Scientist: The binder covers a largely hydrophobic surface, a helix and neighbouring strands, on a PAS domain-containing protein from Dinghuibacter.

The target sequence is: MPMYNTYSFTKSDFAAMLQHIVDLIPDWMFLYDPAEDLVVYHNCKHGWMFRAGAPPPGDVPIRLRELLEPIVVPQDWSILENNARELQQMSGSGVREVRFRLLAQDMIPRYRWCSFRQKVFWQDEGGGVKLILCISSEIRSTLADPLCYS

The starting minibinder, with three helices, is: MSREEELEEFLRFYRRMRREFLRDVSEEERKEARTYFDFLETVFDSGLSEEVVDAALREFREFKRRRRRRR

The predicted pose of the binder on its target:
């Protein structure tokens, strides 16, 4: 029977293996408190979202509105406000996706499509949603025809 | 070995290692470690990333290979 419990070596190798797996994921992944509008943990891969400038520091907690309001196409902000309300009412194991546009000032078109895929991470004993796992991805398949997303 | 069988082997290994890791760390470190493990488990359970599953199986094969060499 194989022994996996060799703490001086195996514990360090296990942590390194998991970190390597996480590091291969290109998407921005974060834990979000929708009631307080706070990102409380993330993998610091939000840089692609800030095409025209340096991304904000990776320190947490930070209000998601503060990160996104400067870079979201203004007409799409209501999508994110509605999403925040809907997240507080999520239950079960479902995935909620929202799509919205990020400003891309030096490109044609002057925006990029972003997807948040969202799943309940933690609920309190009464079923109240406390944390959501969010995975943020760029949607690239429509550079020639952005209207296909709508 | 089928992909499904290998994934099951990986998940058994992961759960064992998680349990032992959390047992042996300080109380302060345990809270942080539990949050990290819960994050990974939520990603695995989401069904959102076959790339993560494939990457996990590649790392697990390499880990097993290293252990064979060290014995």
């Amino acid at each position: 029977m194989p022994m996996y419990n060799t703490y001086s070596f195996t514990k360090s190798d296990f942590a390194a293996m998991l970190q390597h797996i996480v590091d291969l994921i290109p998407d921005w992944m974060f834990l979000y408190d929708p009631a307080e509008d706070l990102v409380v943990y993330h993998n610091c891969k939000h840089g692609w979202m800030f095409r025209a400038g340096a991304p904000p520091p990776g320190d947490v907690p930070i209000r998601l509105r503060e990160l996104l309001e400067p870079i979201v196409v203004p007409q799409d902000w209501s999508i994110l406000e509605n999403n925040a309300r809907e997240l507080q009412q999520m239950s079960g194991s479902g995935v909620r996706e929202v799509r919205f546009r990020l400003l891309a000032q030096d490109m044609i078109p002057r925006y990029r499509w972003c997807s948040f895929r969202q799943k309940v991470f933690w609920q309190d004993e009464g079923g109240g949603v406390k944390l959501i796992l969010c995975i943020s991805s760029e949607i690239r398949s429509t550079l020639a025809d952005p209207l296909c997303y709508s | 070995m089928s992909r499904e069988e290998e994934l099951e082997e990986f998940l058994r290994f992961y759960r064992r290692m998680r349990r032992e890791f959390l047992r042996d760390v300080s109380e302060e470190e345990r809270k942080e470690a539990r949050t990290y493990f819960d994050f990974l488990e939520t990603v695995f359970d989401s069904g959102l990333s076959e790339e993560v599953v494939d990457a996990a199986l590649r790392e697990f094969r390499e880990f097993k290979r290293r252990r064979r060499r060290r014995r």

How do they meet?

Colleague: The binder's first and third helices lie against the target helix bearing Phe14, Met17, Leu18 and Ile21. Its second helix also reaches the target's strands at Met29, Phe121 and Leu133. Every structure and outcome here is computed, and none is confirmed by experiment.

Scientist: Each step alters the binder, starting from the best design so far. What does leucine in place of Asp24 do?

Colleague: It is predicted to weaken binding. Asp24, in the first helix, rests against target Tyr7. The variant cannot be placed reliably, so leucine's contacts are unknown.

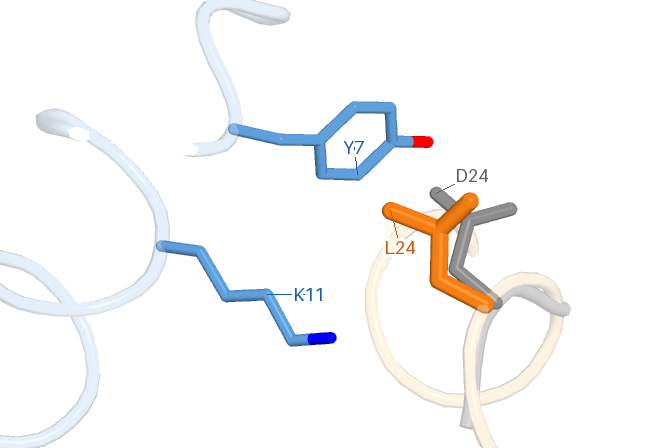
Leucine (orange) in place of Asp24 (gray), overlaid on the earlier pose, with target Tyr7 and Lys11 in blue. These views use one predicted model apiece and draw its polar contacts as dashes; the text counts only contacts that most of the models share.

Scientist: And valine in place of Asp24?

Colleague: That ranks worse too, again with an uncertain binding mode. Both hydrophobic replacements lose, suggesting that this site near target Lys11 prefers a polar or acidic group.

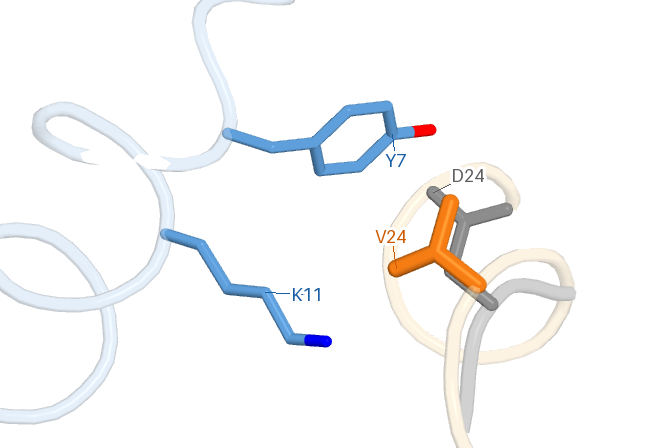
Valine in place of Asp24, overlaid beside target Tyr7 and Lys11.

Scientist: What about glutamate in place of Phe10?

Colleague: Predicted affinity is lower. This first-helix ring only grazes target Met17. The variant has no dependable pose, but a charge here may disturb hydrophobic packing.

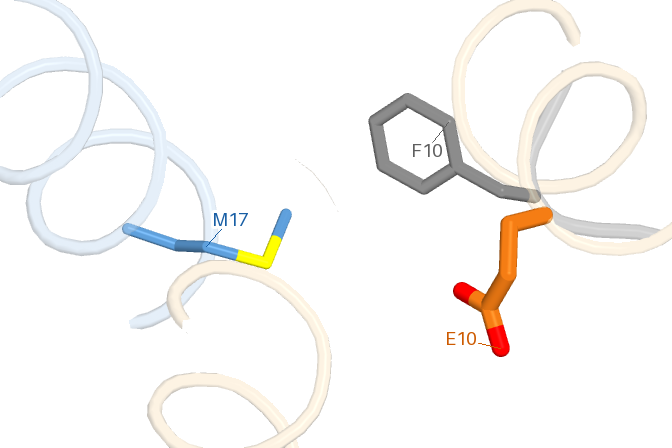
Glutamate in place of Phe10, overlaid beside target Met17.

Scientist: And tyrosine in place of Phe10?

Colleague: It also ranks worse, and its placement is unresolved. Tyrosine adds only a hydroxyl, so I infer that this position tolerates polar groups poorly.

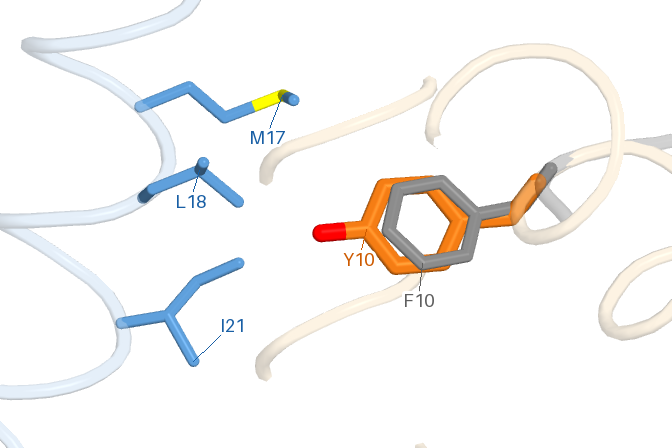
Tyrosine in place of Phe10, overlaid beside target Met17, Leu18 and Ile21.

Scientist: How does arginine in place of Glu51 fare?

Colleague: It is predicted to strengthen binding greatly, and is carried forward. Glu51, in the third helix, has no consistent partner, while arginine lightly touches target Pro26 and Asp27. With so little contact, the likely benefit is electrostatic: a positive charge replaces a negative one near an acidic loop residue.

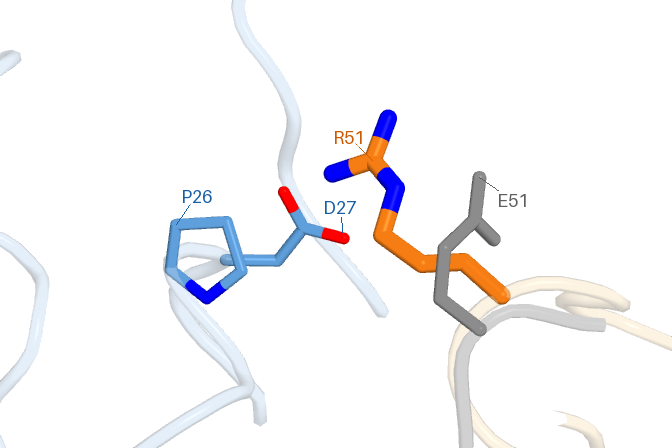
Arginine in place of Glu51, with target Pro26 and Asp27.

Scientist: What comes of leucine in place of Phe63?

Colleague: Predicted affinity is about the same, so phenylalanine stays. Both pack from the third helix against target Asp13 and Met17. Leucine adds target Phe9, and contacts appear elsewhere with target Tyr7 and Leu18, without evident benefit.

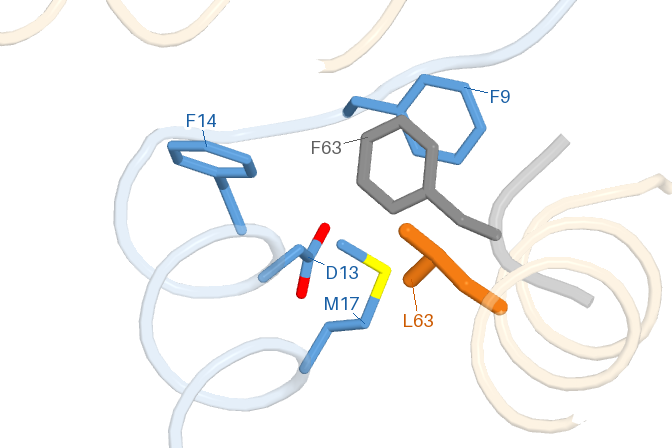
Leucine in place of Phe63, with target Phe9, Asp13, Phe14 and Met17.

Scientist: And aspartate in place of Glu59, with glutamine in place of Arg67?

Colleague: The pair ranks worse. In the third helix, aspartate keeps target His20 and Ile21, adding a hydrogen bond to that histidine and contact with target Met17. Position 67 trades a glancing contact with target Asp13 for one with Ser8. Binder Ala56 loses target Ile21, which may matter, but neither change can be blamed alone.

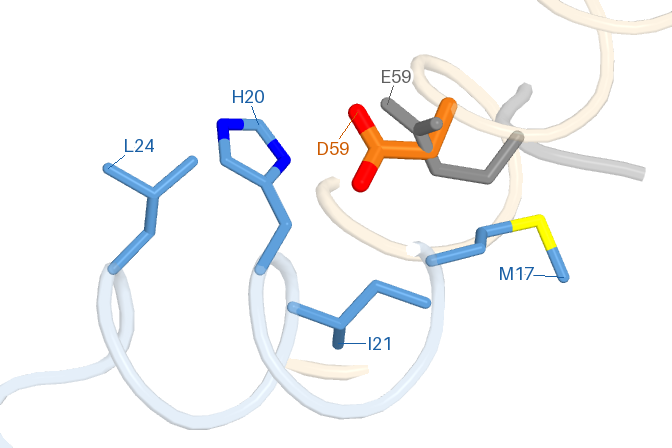
Aspartate in place of Glu59, with target Met17, His20, Ile21 and Leu24.

Scientist: What about glycine in place of Glu29, with asparagine in place of Arg67?

Colleague: Predicted affinity is higher, and both changes are kept. Position 29, in the second helix, has no lasting target contact either way. Where arginine brushes target Asp13, Asn67 lies against target Phe9 and forms a backbone-to-backbone hydrogen bond with Ser8. Binder Phe13 and Phe60 also gain target Met3, and binder Glu20 gains a backbone hydrogen bond with target Lys11. The target's N-terminal stretch may be better held, though the credit belongs to the pair.

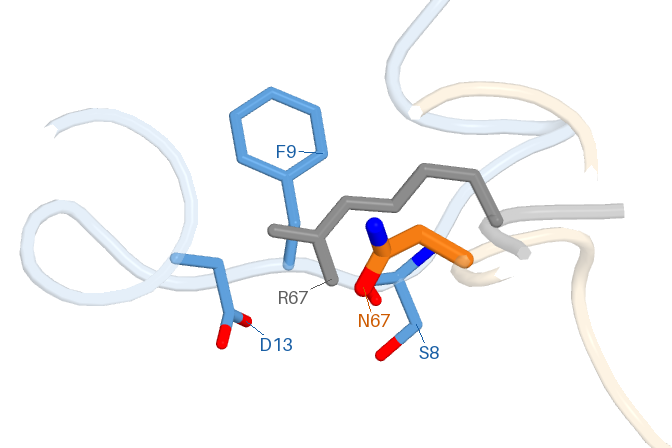
Asparagine in place of Arg67, old binder overlaid, with target Ser8, Phe9 and Asp13.

Scientist: And glutamine in place of Arg58, with histidine in place of Phe63?

Colleague: Together they are predicted to weaken binding. Position 58 skims target Leu24 before and after. Phe63 now touches target Met3, Phe9, Asp13 and Met17, while histidine retains only Phe9. A more polar ring may suit this patch less well, but the step does not isolate it.

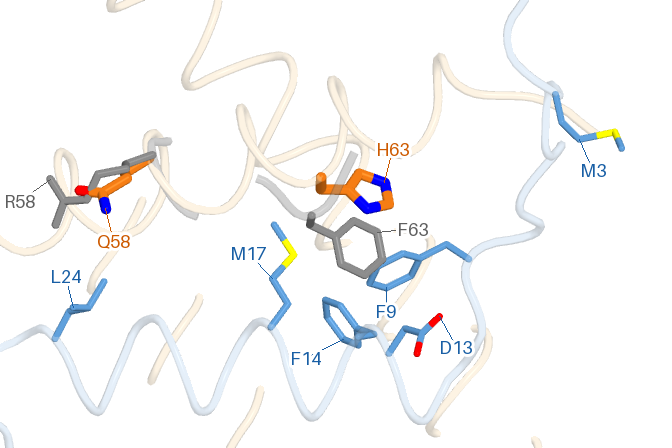
Histidine in place of Phe63 and glutamine in place of Arg58, with target Met3, Phe9, Asp13, Met17 and Leu24.

Scientist: How about isoleucine in place of Val43, with lysine in place of Arg66?

Colleague: That design ranks worse. In the second helix, isoleucine keeps target Met29 and Leu133 and adds Ile135. Lysine gives up arginine's faint contact with target His20, and binder Phe10 loses target Ile21. Either change could be responsible; extra packing at one site guarantees no overall gain.

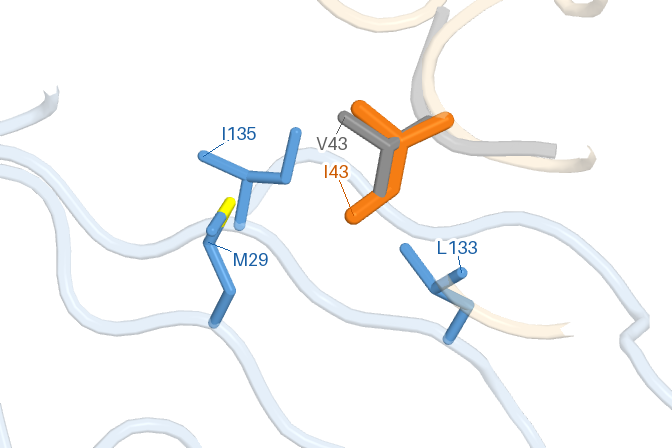
Isoleucine in place of Val43, with target Met29, Leu133 and Ile135.

Scientist: And phenylalanine in place of Tyr14, with glutamate in place of Arg51?

Colleague: Predicted affinity is lower. Either ring packs from the first helix against target Phe14 and Leu18. Arg51, however, now forms a salt bridge with target Asp27, and glutamate puts like charges together. Given the earlier step at 51 alone, repulsion is the likelier cause.

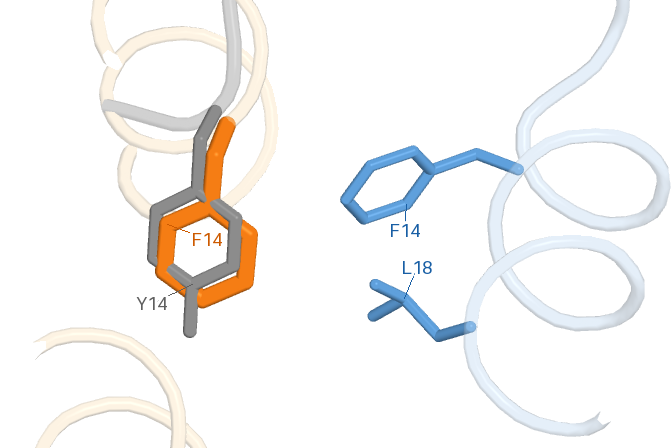
Phenylalanine in place of binder Tyr14, with target Phe14 and Leu18.

Scientist: What does leucine in place of Phe63 do in the best design so far?

Colleague: Here it is predicted to weaken binding. Leucine keeps target Phe9 and Asp13 but loses Met3 and Met17, and binder Asn67 loses its backbone bond to target Ser8. This change is neutral before Gly29 and Asn67 arrive, so the ring's value seems to depend on its surroundings.

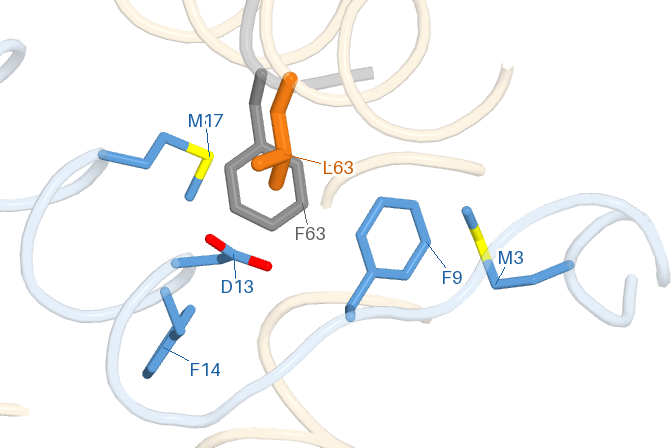
Leucine in place of Phe63, with target Met3, Phe9, Asp13 and Met17.

Scientist: And valine in place of Tyr14?

Colleague: It ranks far worse. Tyrosine spans target Phe14 and Leu18, whereas valine reaches only the former, and binder Phe37 loses that leucine too. A short, branched side chain probably leaves this hydrophobic face poorly covered, and is also less suited to a helix.

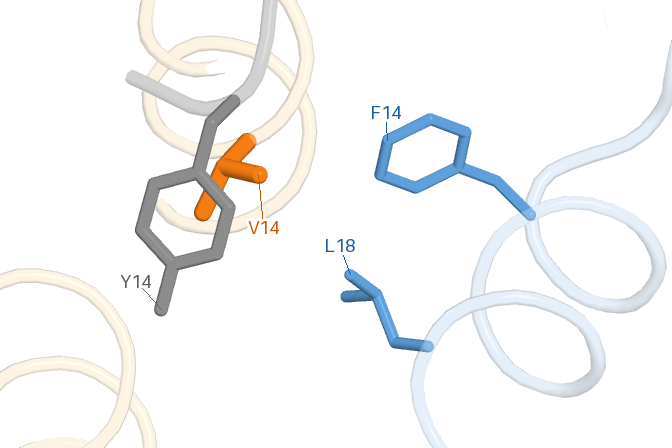
Valine in place of binder Tyr14, with target Phe14 and Leu18.

Scientist: What happens with isoleucine in place of Phe44?

Colleague: Binding is predicted to weaken. From the second helix, phenylalanine reaches target Leu18 and Ile21, while isoleucine makes no sustained contact. The ring's reach appears to matter.

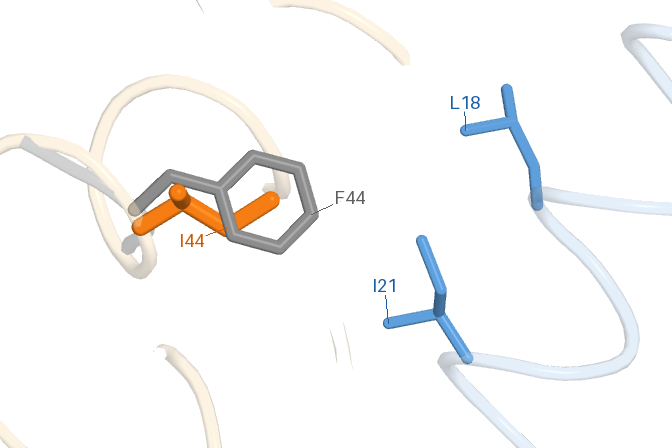
Isoleucine in place of Phe44, with target Leu18 and Ile21.

Scientist: And isoleucine in place of Ala55?

Colleague: It ranks better and becomes the best design so far. Alanine, in the third helix, scarcely reaches target Ile21 and Ile25. Isoleucine nestles against both and against target Leu24, plausibly filling spare hydrophobic space. Binder Leu48 also gains target Gln118 and Lys119, although binder Glu20 loses its bond to target Lys11.

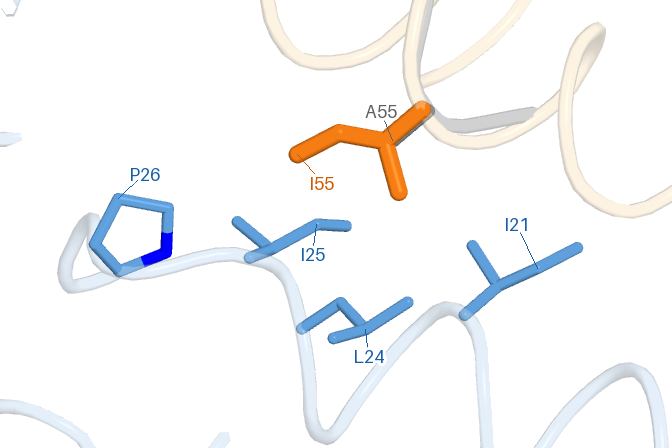
Isoleucine in place of Ala55, with target Ile21, Leu24, Ile25 and Pro26.

Scientist: What about aspartate in place of Glu59 on its own?

Colleague: Predicted affinity is essentially unchanged, so glutamate stays. The shorter acid keeps target Ile21, loses Leu24, and hydrogen-bonds to target His20 instead of packing against it. These differences may offset each other.

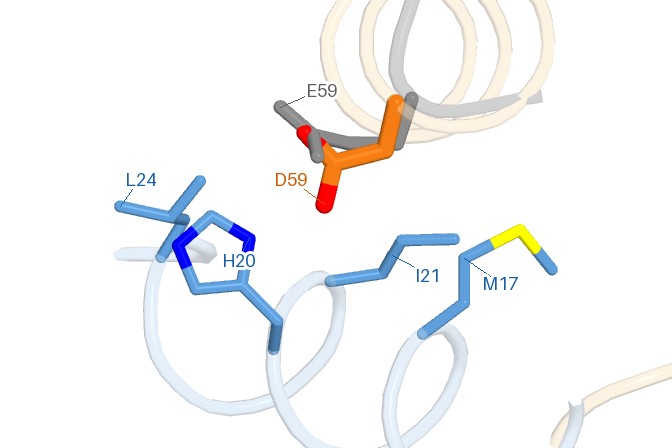
Aspartate in place of Glu59, with target Met17, His20, Ile21 and Leu24.

Scientist: And lysine in place of Val52?

Colleague: Predicted affinity is far lower. Lysine keeps this third-helix position's contact with target Ile25 and even adds a salt bridge to Asp27. But despite some new contacts elsewhere, binder Thr35, Phe37 and Leu40 lose target Tyr41, Leu18 and Val22, respectively. Accommodating the long, charged chain may displace the second helix.

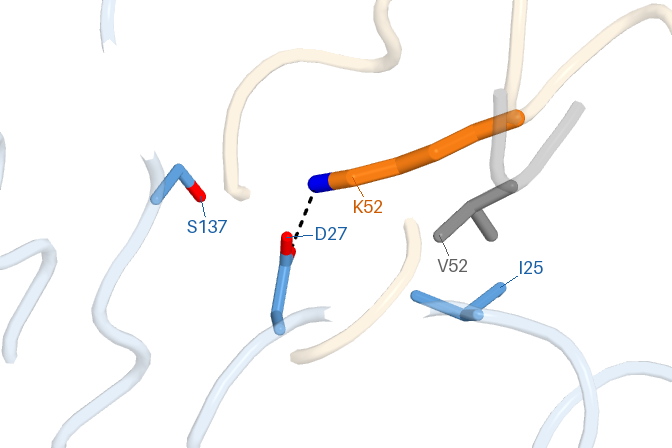
Lysine in place of Val52, old binder overlaid, with target Ile25, Asp27 and Ser137.

Scientist: How does alanine in place of Asn67 fare?

Colleague: It ranks about the same, and asparagine remains. Alanine only brushes target Ser8 and Phe9, losing the backbone bond to the serine, and binder Arg69 loses its backbone bond to target Thr6. The contacts do not explain why this costs so little.

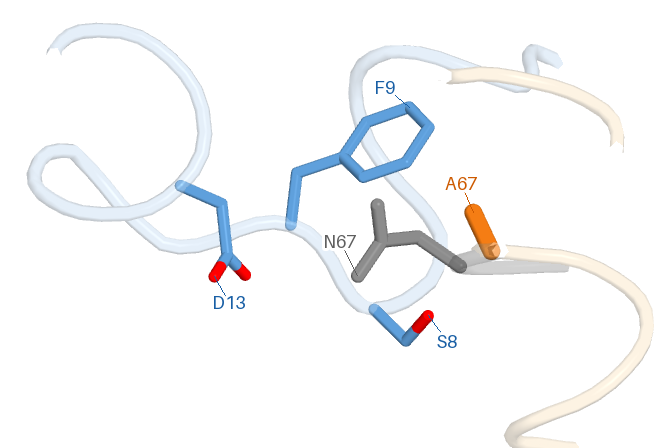
Alanine in place of Asn67, with target Ser8, Phe9 and Asp13.

Scientist: And valine in place of Phe60?

Colleague: Predicted affinity holds level, so the change is not kept. This third-helix ring is only marginally in contact with target Met17, and valine packs against it. An aromatic group seems dispensable here.

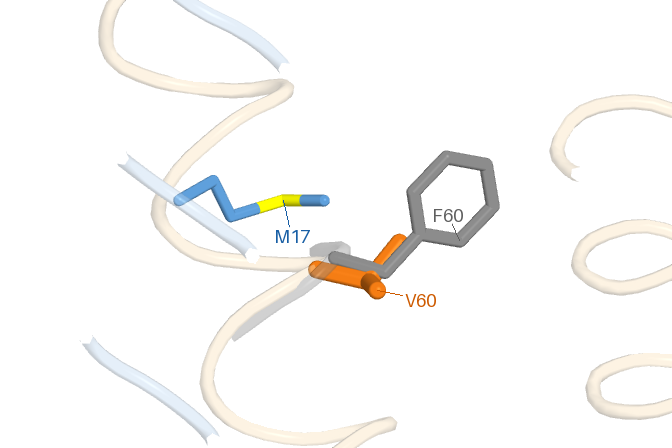
Valine in place of Phe60, with target Met17.

Scientist: Which design is best overall?

Colleague: The one with glycine in place of Glu29, arginine in place of Glu51, isoleucine in place of Ala55 and asparagine in place of Arg67. It ranks far better than the start, and its interface is predicted with confidence.

Its sequence is: MSREEELEEFLRFYRRMRREFLRDVSEEGRKEARTYFDFLETVFDSGLSERVVDIALREFREFKRRNRRRR

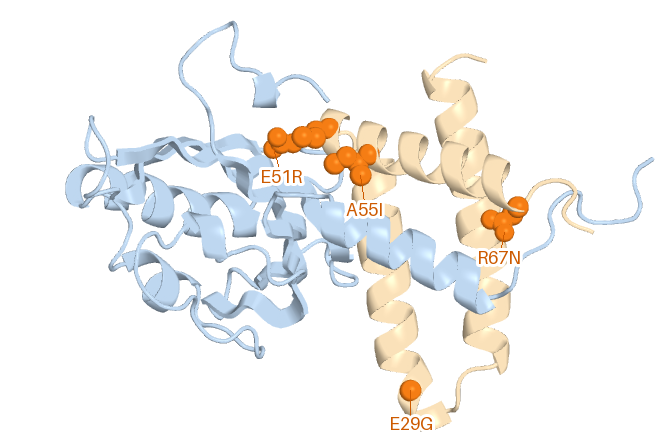
The final complex, target pale blue and binder pale orange, with side chains that differ from the start as orange spheres.

Scientist: So what does this target want from a binder?

Colleague: The predictions favor broad hydrophobic coverage of the target helix from Phe14 to Ile25. That means aromatic rings at binder positions 10, 14, 44 and 63, a compact nonpolar residue at 52, and a larger aliphatic one at 55. Binder Phe39, Thr42, Val43 and Leu48 cover the target's strands, though no step tests them individually.

Around that core, the predictions favor a positive charge at binder position 51, facing target Asp27, and aspartate at 24, which ends up in a salt bridge with target Lys11. Binder positions 59, 60 and 67 allow some smaller residues. The predictions argue against an acid at 51, polar groups at 10, aliphatic residues at 24, shorter branched chains at 14 or 44, and lysine at 52, where a new salt bridge comes with lost packing elsewhere.